# Tuning a nanobody against a C-type lysozyme inhibitor domain from Dyella

The surface this nanobody covered ran from a proline-rich loop, along an exposed strand, to the neighbouring sheet and C-terminal tail of the target, a C-type lysozyme inhibitor domain-containing protein from Dyella. All structures and binding effects here came from computation, and none was measured.

Target sequence: MRIVLLILPMLAGTAAMAETPFLPPVPITDARVVDYRCHAGKSLQVAYYNQRGGQSFARMTVKNEALLFVDTIAASGVKYVAGPYAWWTKGEHGDLYDMTAGPNAAPLIAGCSAMPGK

Starting nanobody: QVQLVESGGGVVQPGRSLRLSCAASGSTSSIAAMGWYRQAPGKQRELVASIIIVFNSTNYADSVKGRFTISRDNSKNTMYLQMNSLKPEDTAVYYCYALLMRRSSVPSTDSNIYWGQGTQVTVSS

Numbering is sequential along each chain, with no antibody scheme applied. Mutations always belong to the binder, and the residues they touch belong to the target.

At the start, CDR2 lay against target Leu23, Pro25, Ile28 and Tyr49. CDR3 followed the strand from Thr29 to Asp35, with binder Arg102 and Ser104 pairing with its backbone and Arg103 forming a salt bridge to Asp35. Each round was built on the current lead, initially this design.

## The edges of CDR2 and CDR3

Round 1 tried S50R/S105N. Ser50 grazed target Pro27, while Ser105 lightly touched Val34, Glu92 and the tail from Ala114 to Gly117. The model expected binding to fall sharply, and no reliable pose emerged. Arginine may have been too bulky beside Pro27, though either mutation could have been responsible.

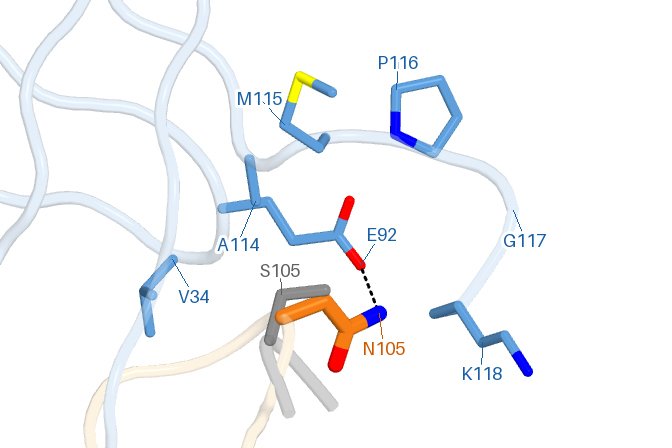
S105N near target Val34, Glu92 and Ala114 to Lys118, with the old side chain gray, the new one orange and the target's residues blue. These views use one predicted model apiece and draw its polar contacts as dashes; only those that persist from model to model count as bonds in the text.

Round 2, S50K/S108G, replaced serines that brushed Pro27 and Arg32, respectively. The takeaway was that predicted binding deteriorated badly, again without a credible pose. Lysine put a long, charged side chain beside a nonpolar ring, and glycine may also have loosened CDR3.

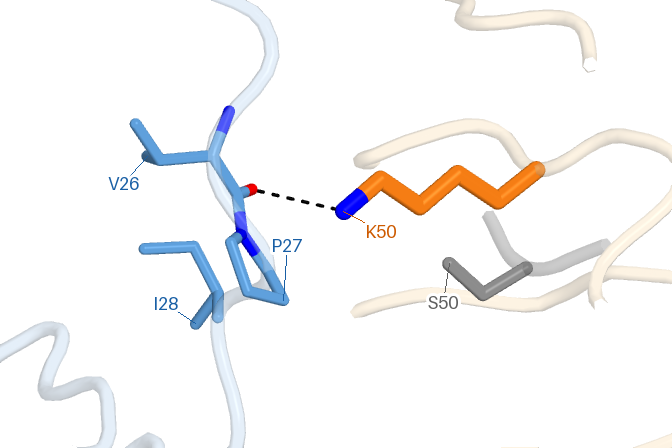
S50K beside target Val26, Pro27 and Ile28.

Round 3 tested F55E, at a CDR2 phenylalanine that packed against target Leu23, Tyr49 and Leu68. Computed binding was far lower, and the complex could not be placed with confidence. A negative charge was probably costly on that largely hydrophobic patch.

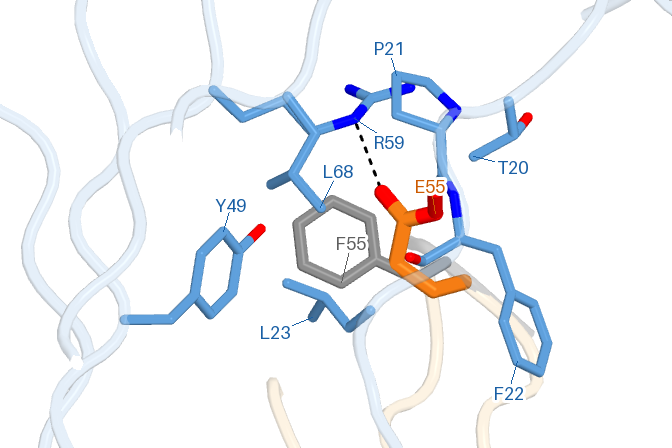
F55E among target Phe22, Leu23, Tyr49, Arg59 and Leu68.

Round 4 combined L99F/S105E. Leu99 rested on target Ile28, Thr29 and Asp30, and Ser105 skimmed Glu92 and the tail. Predicted affinity was greatly reduced, with no dependable pose. The ring may have fitted the leucine's site poorly, or the glutamate may have been repelled by Glu92.

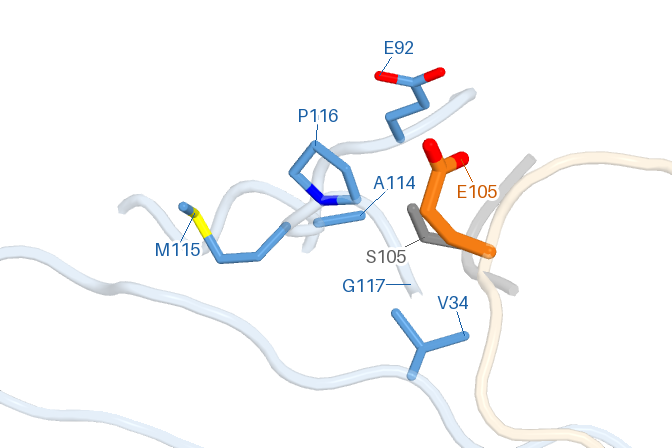
S105E near target Val34, Glu92 and Ala114 to Gly117.

## Around the proline-rich loop

Round 5 introduced N59W, where the asparagine packed against target Pro25. The predicted outcome was a gain in binding, and this variant became the current lead. Trp59 kept Pro25 and also reached Pro27 and Arg52. Aromatic faces stack well on proline rings and arginine side chains, which likely explained the gain. Nearby, binder Phe55 picked up target Phe57, while binder Val54 lost target Arg59.

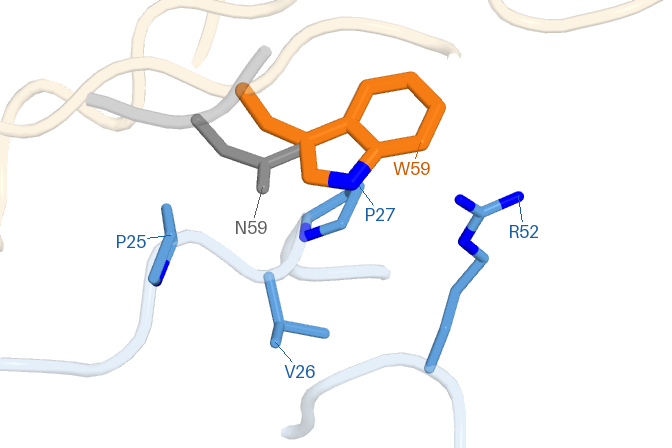
N59W alongside target Pro25, Val26, Pro27 and Arg52.

Round 6 paired F55Q/S104R. Phe55 now lay on target Ile28, Tyr49, Phe57 and Leu68, and Ser104 made a backbone-to-backbone hydrogen bond with Val33. Against the current lead, the variant was predicted to bind tighter, so both mutations were carried forward.

Gln55 packed on Phe22 and Leu23 and hydrogen-bonded to the Leu23 backbone and to target Arg59. The backbone of Arg104 bonded to Arg32 in place of Val33. A neutral amide can donate as well as accept hydrogen bonds, which may have suited the loop better than glutamate did, but this round could not separate the two mutations.

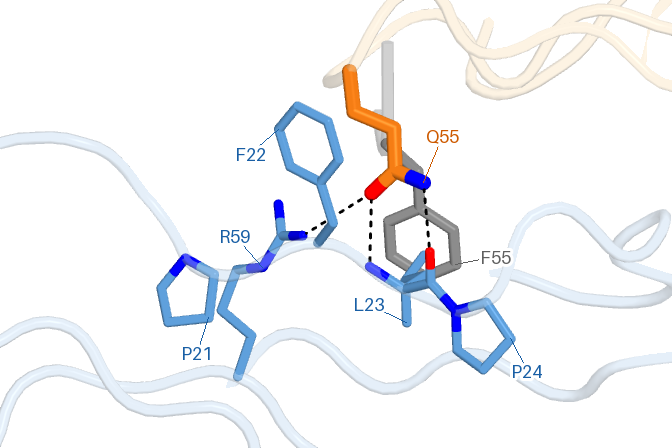
F55Q near target Pro21 to Pro24 and Arg59, with the old binder laid onto the new pose.

Round 7 tried W59F/S105E. In the current lead, Trp59 packed on Pro27, while Ser105 touched Glu92 and bonded to Arg32 through its backbone. The model expected binding to fall. Phe59 still covered Pro25 and Pro27, and Glu105 exchanged the serine's contacts for packing on Pro116 and a hydrogen bond to the Gly117 backbone. Either the smaller ring or an acid near Glu92 could have caused the drop.

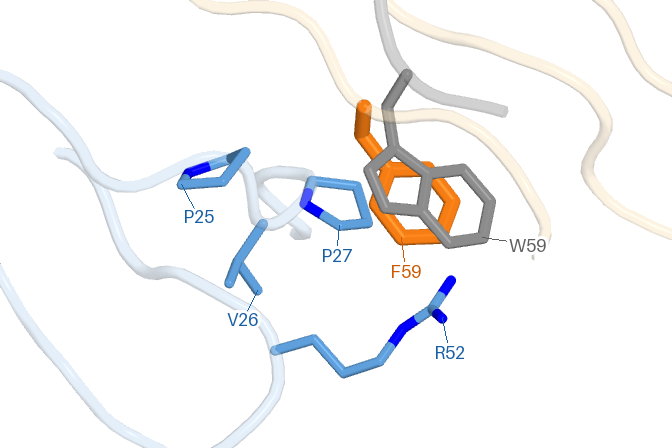
W59F beside target Pro25, Val26, Pro27 and Arg52.

Round 8 made S50N alone, at the serine that grazed Pro27. Here, modelled binding deteriorated steeply. Asn50 only brushed Val26, Pro27 and Ile28, and binder Leu47 lost its contact with target Arg52. The larger polar group may have disturbed the fit without finding a hydrogen-bond partner.

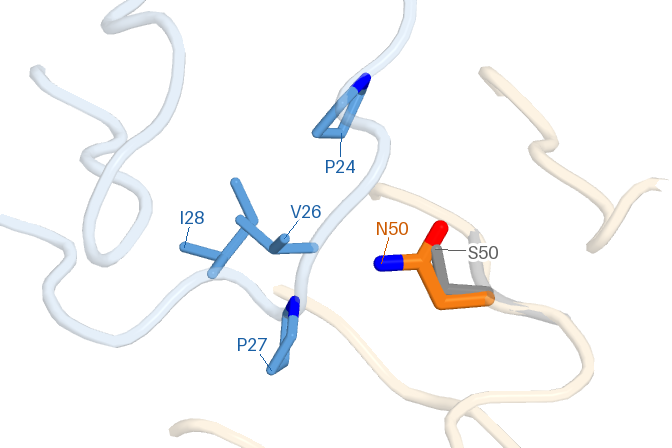
S50N near target Pro24, Val26, Pro27 and Ile28, with the old binder laid onto the new pose.

Round 9 put an aromatic ring at the same lightly contacting position with S50Y. Predicted binding was much lower. Tyr50 did pack on Pro27, but binder Ala33 lost Ile28 and binder Leu47 lost Arg52. The ring probably acted as a wedge, making its own contact at its neighbours' expense.

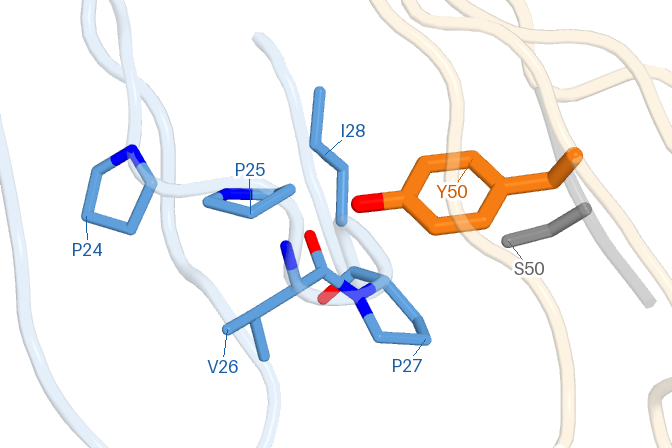
S50Y against the target loop from Pro24 to Ile28.

Round 10 tested S50T/T58L, at residues that just reached Pro27 and Pro25, respectively. Computed affinity was reduced, though less severely than with the other replacements of Ser50. Thr50 packed on Pro27, while Leu58 stayed at the fringe of Pro25. A milder penalty for a small increase in size fitted the idea of a cramped site, although T58L may have contributed.

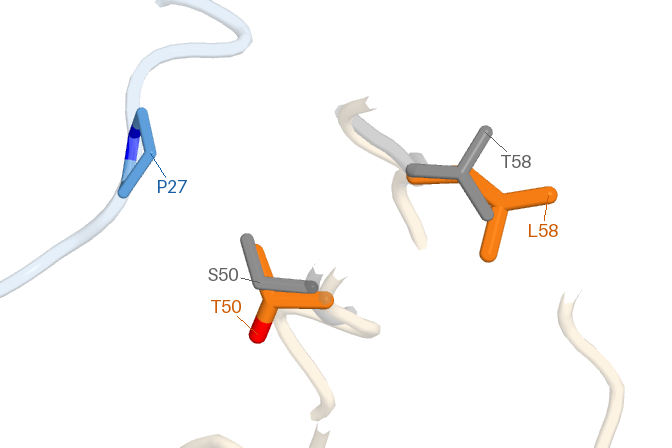
S50T and T58L, shown with target Pro27.

Round 11 was S57F, at a CDR2 serine in glancing contact with Pro25. The modelled outcome was a large loss of binding. The new ring only skimmed Leu23, Pro24 and Pro25, while binder Gln55 lost its packing on Leu23 and Leu47 lost Arg52. The added bulk seemed to shift CDR2 without burying much itself.

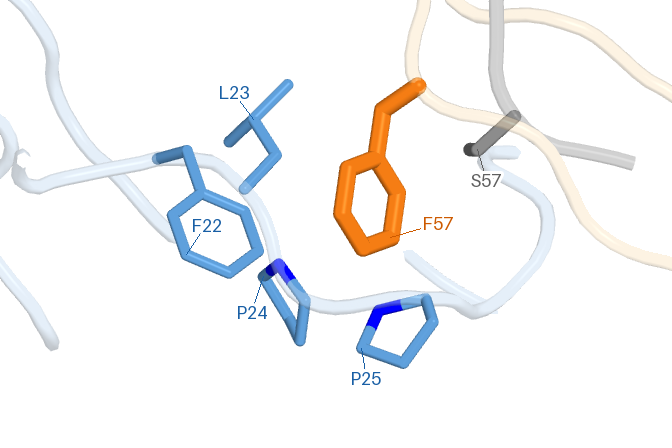
S57F beside target Phe22, Leu23, Pro24 and Pro25.

## The start of the strand and the neighbouring loop

Round 12 tried L99Y, replacing the CDR3 leucine seated on Ile28, Thr29 and Asp30. The variant was predicted to bind far more weakly than the current lead, and it gave no trustworthy pose. With no second mutation involved, this suggested that a flat, bulky ring could not take the place of the branched leucine.

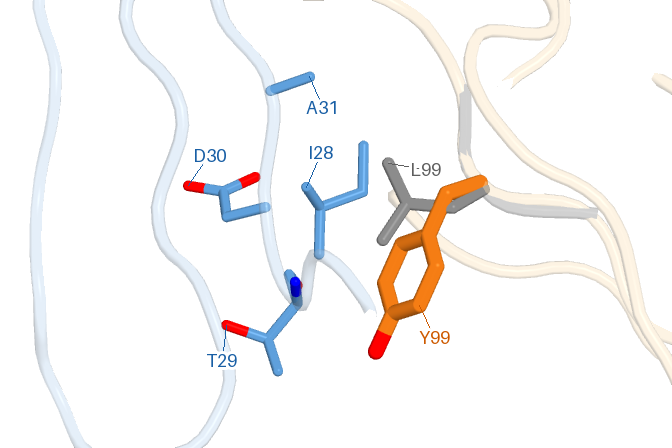
L99Y near target Ile28 to Ala31, with the variant laid onto the earlier design's pose.

Round 13 made the reversion Q55F, removing the glutamine that packed on Phe22 and Leu23 and bonded to the Leu23 backbone and target Arg59. The model expected binding to drop. Phe55 lay against target Leu23, Ile28, Tyr49, Phe57 and Leu68, but could make neither side-chain hydrogen bond. This isolated a benefit of Gln55 in the current lead, and implied that its polar anchoring was worth more than broader hydrophobic contact.

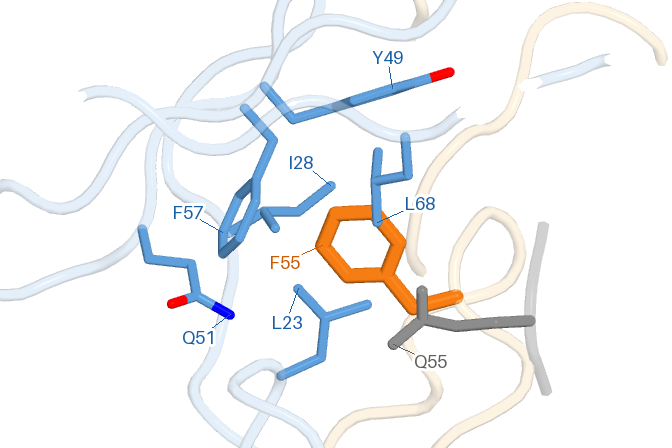
Q55F among target Leu23, Ile28, Tyr49, Phe57 and Leu68, with the old binder laid onto the new pose.

Round 14 combined S57L/L100D. Ser57 just reached Pro25, and Leu100 just reached Ala31. Predicted binding deteriorated heavily, leaving no convincing pose. Bulk at position 57 may again have interfered, while the aspartate could have disturbed CDR3 or been repelled by target Asp30.

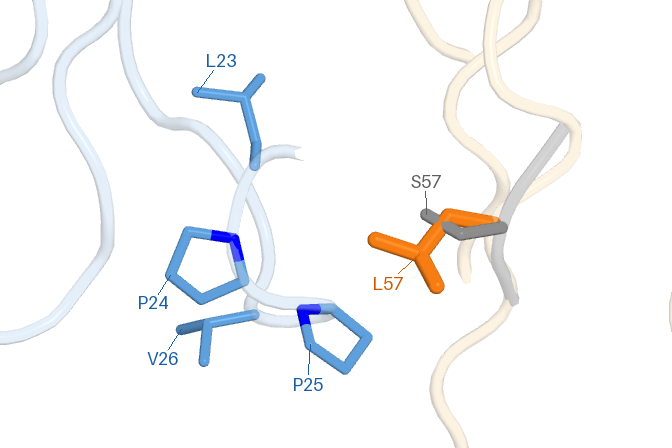
S57L near target Leu23 to Val26, with the variant laid onto the earlier design's pose.

Round 15 tested L99S/N112F. Leu99 covered Ile28 to Asp30, and Asn112 hydrogen-bonded to Asp30. Modelled binding was far lower, and no pose could be trusted. Serine offered little nonpolar surface and phenylalanine could not replace the hydrogen bond, so the pair probably weakened the same patch from two sides.

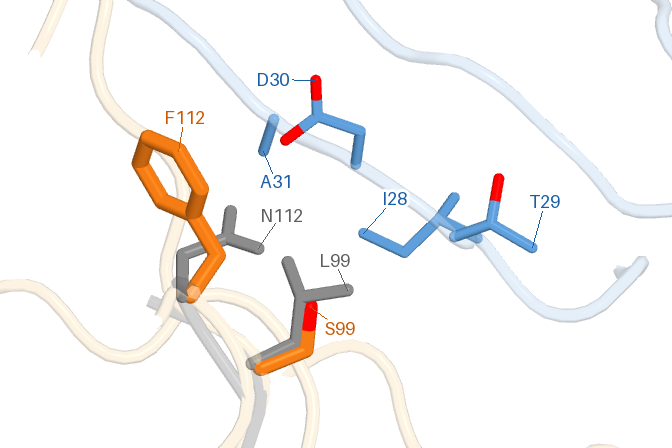
L99S and N112F near target Ile28 to Ala31, with the variant laid onto the earlier design's pose.

Round 16 paired L99G/S105V, changing that same leucine along with the serine that contacted Arg32 and Glu92. Expected affinity was sharply reduced, with no reliable pose. Valine's share was unknown, but glycine likely left a gap over Ile28. Both larger and smaller replacements for Leu99 had now fared badly, consistent with a need for the right shape.

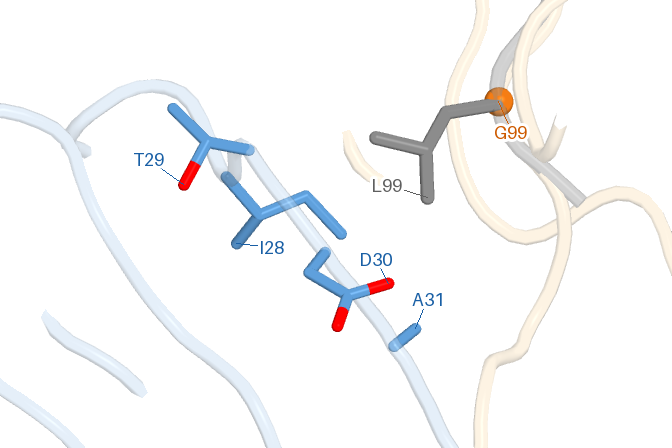
L99G near target Ile28 to Ala31, with the variant laid onto the earlier design's pose.

## The CDR3 tip and the CDR2 turn

Round 17 introduced R104N/S105F. Both old residues bonded to target Arg32 through their backbones, and Ser105 also packed on Glu92. The computed outcome was a gain in binding, and the variant became the current lead.

Asn104 kept the Arg32 bond, restored backbone pairing with Val33, hydrogen-bonded to the backbones of Asp35 and Pro116, and packed on Pro116 and Gly117. Phe105 settled against Arg32, Val34, Glu92 and Ala114, and binder Val106 reached Gly117. The short amide plausibly tied the strand to the tail, while the ring covered nonpolar surface that smaller or polar residues could not. Neither mutation was tested alone, so the credit belonged to the pair.

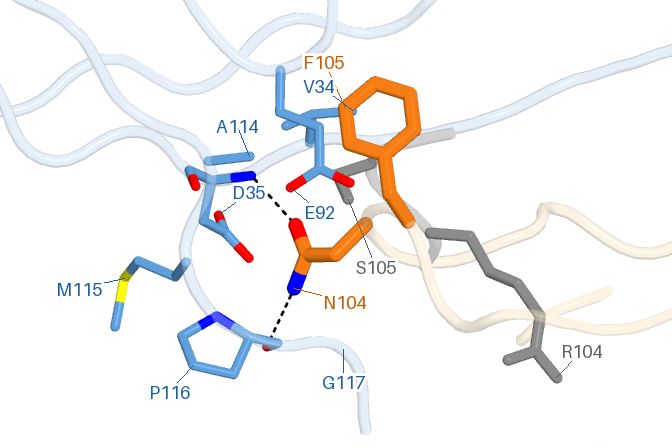
R104N and S105F among target Val34, Asp35, Glu92 and Ala114 to Gly117.

Round 18 tried Q55S/R103W. Gln55 packed on Phe22 and Leu23 and bonded to the Leu23 backbone, while Arg103 packed on Val33 and formed the salt bridge with Asp35. Compared with the current lead, the variant was predicted to bind much more weakly.

Ser55 kept only the Leu23 packing, although binder Ser57 took up a bond to that backbone. Trp103 stayed on Val33 but could not form the salt bridge, and binder Asn112 lost its bond to Asp30. Weakened polar anchoring in both CDRs was the likely cause.

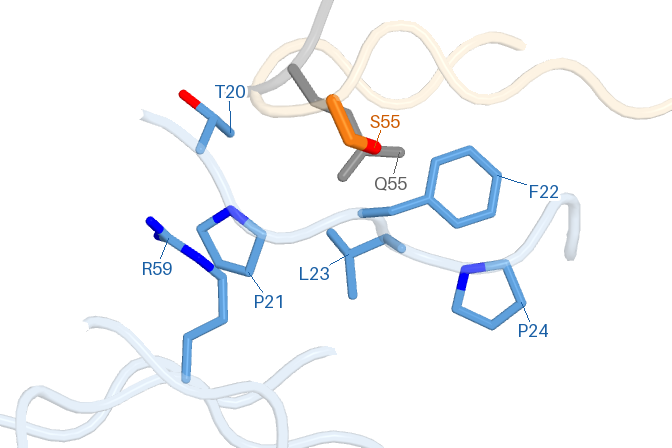
Q55S near target Thr20 to Pro24 and Arg59.

## What this target wants from a binder

The best design overall came from round 17. It carried F55Q/N59W/R104N/S105F and was predicted to bind far better than the starting nanobody, with a confidently modelled interface.

Final nanobody: QVQLVESGGGVVQPGRSLRLSCAASGSTSSIAAMGWYRQAPGKQRELVASIIIVQNSTWYADSVKGRFTISRDNSKNTMYLQMNSLKPEDTAVYYCYALLMRRNFVPSTDSNIYWGQGTQVTVSS

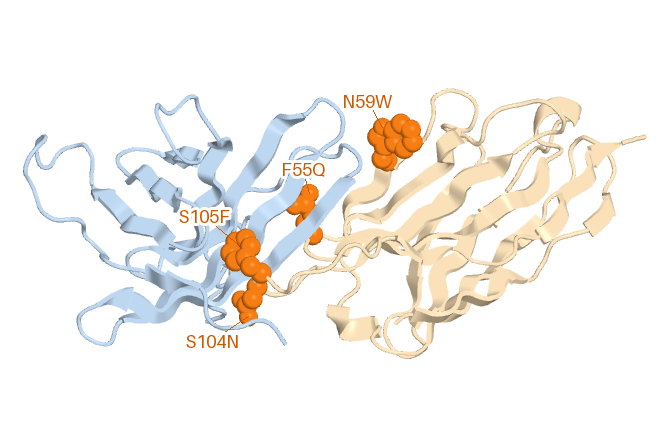
The whole final complex, with the target pale blue, the binder pale orange and side chains that differ from the start as orange spheres.

Along the proline-rich loop, the predictions favored a broad aromatic at binder position 59, where tryptophan covered Pro27 and Arg52. They also favored a neutral amide at 55, where glutamine reached the Leu23 backbone. Positions 50 and 57 did best as serine, apparently because they had little room to grow.

Along the strand, they favored leucine at 99 over Ile28 to Asp30. The final model also kept binder Met101 on Ala31 to Val33 and Tyr49, and the Arg102 backbone paired with Ala31 and Val33, though neither residue was varied. Target Asp30 and Asp35 were met by binder Arg102, Asn112 and Arg103, suggesting a need for basic or hydrogen-bonding partners. Beside the tail, the favored combination was asparagine at 104 with phenylalanine at 105.

The predictions argued against bulk at 50 or 57, reshaping Leu99, and acids at 55 or, less certainly, 100 and 105. Variants that traded the polar groups at 103 or 112 for aromatics also fared poorly, though each carried a second mutation.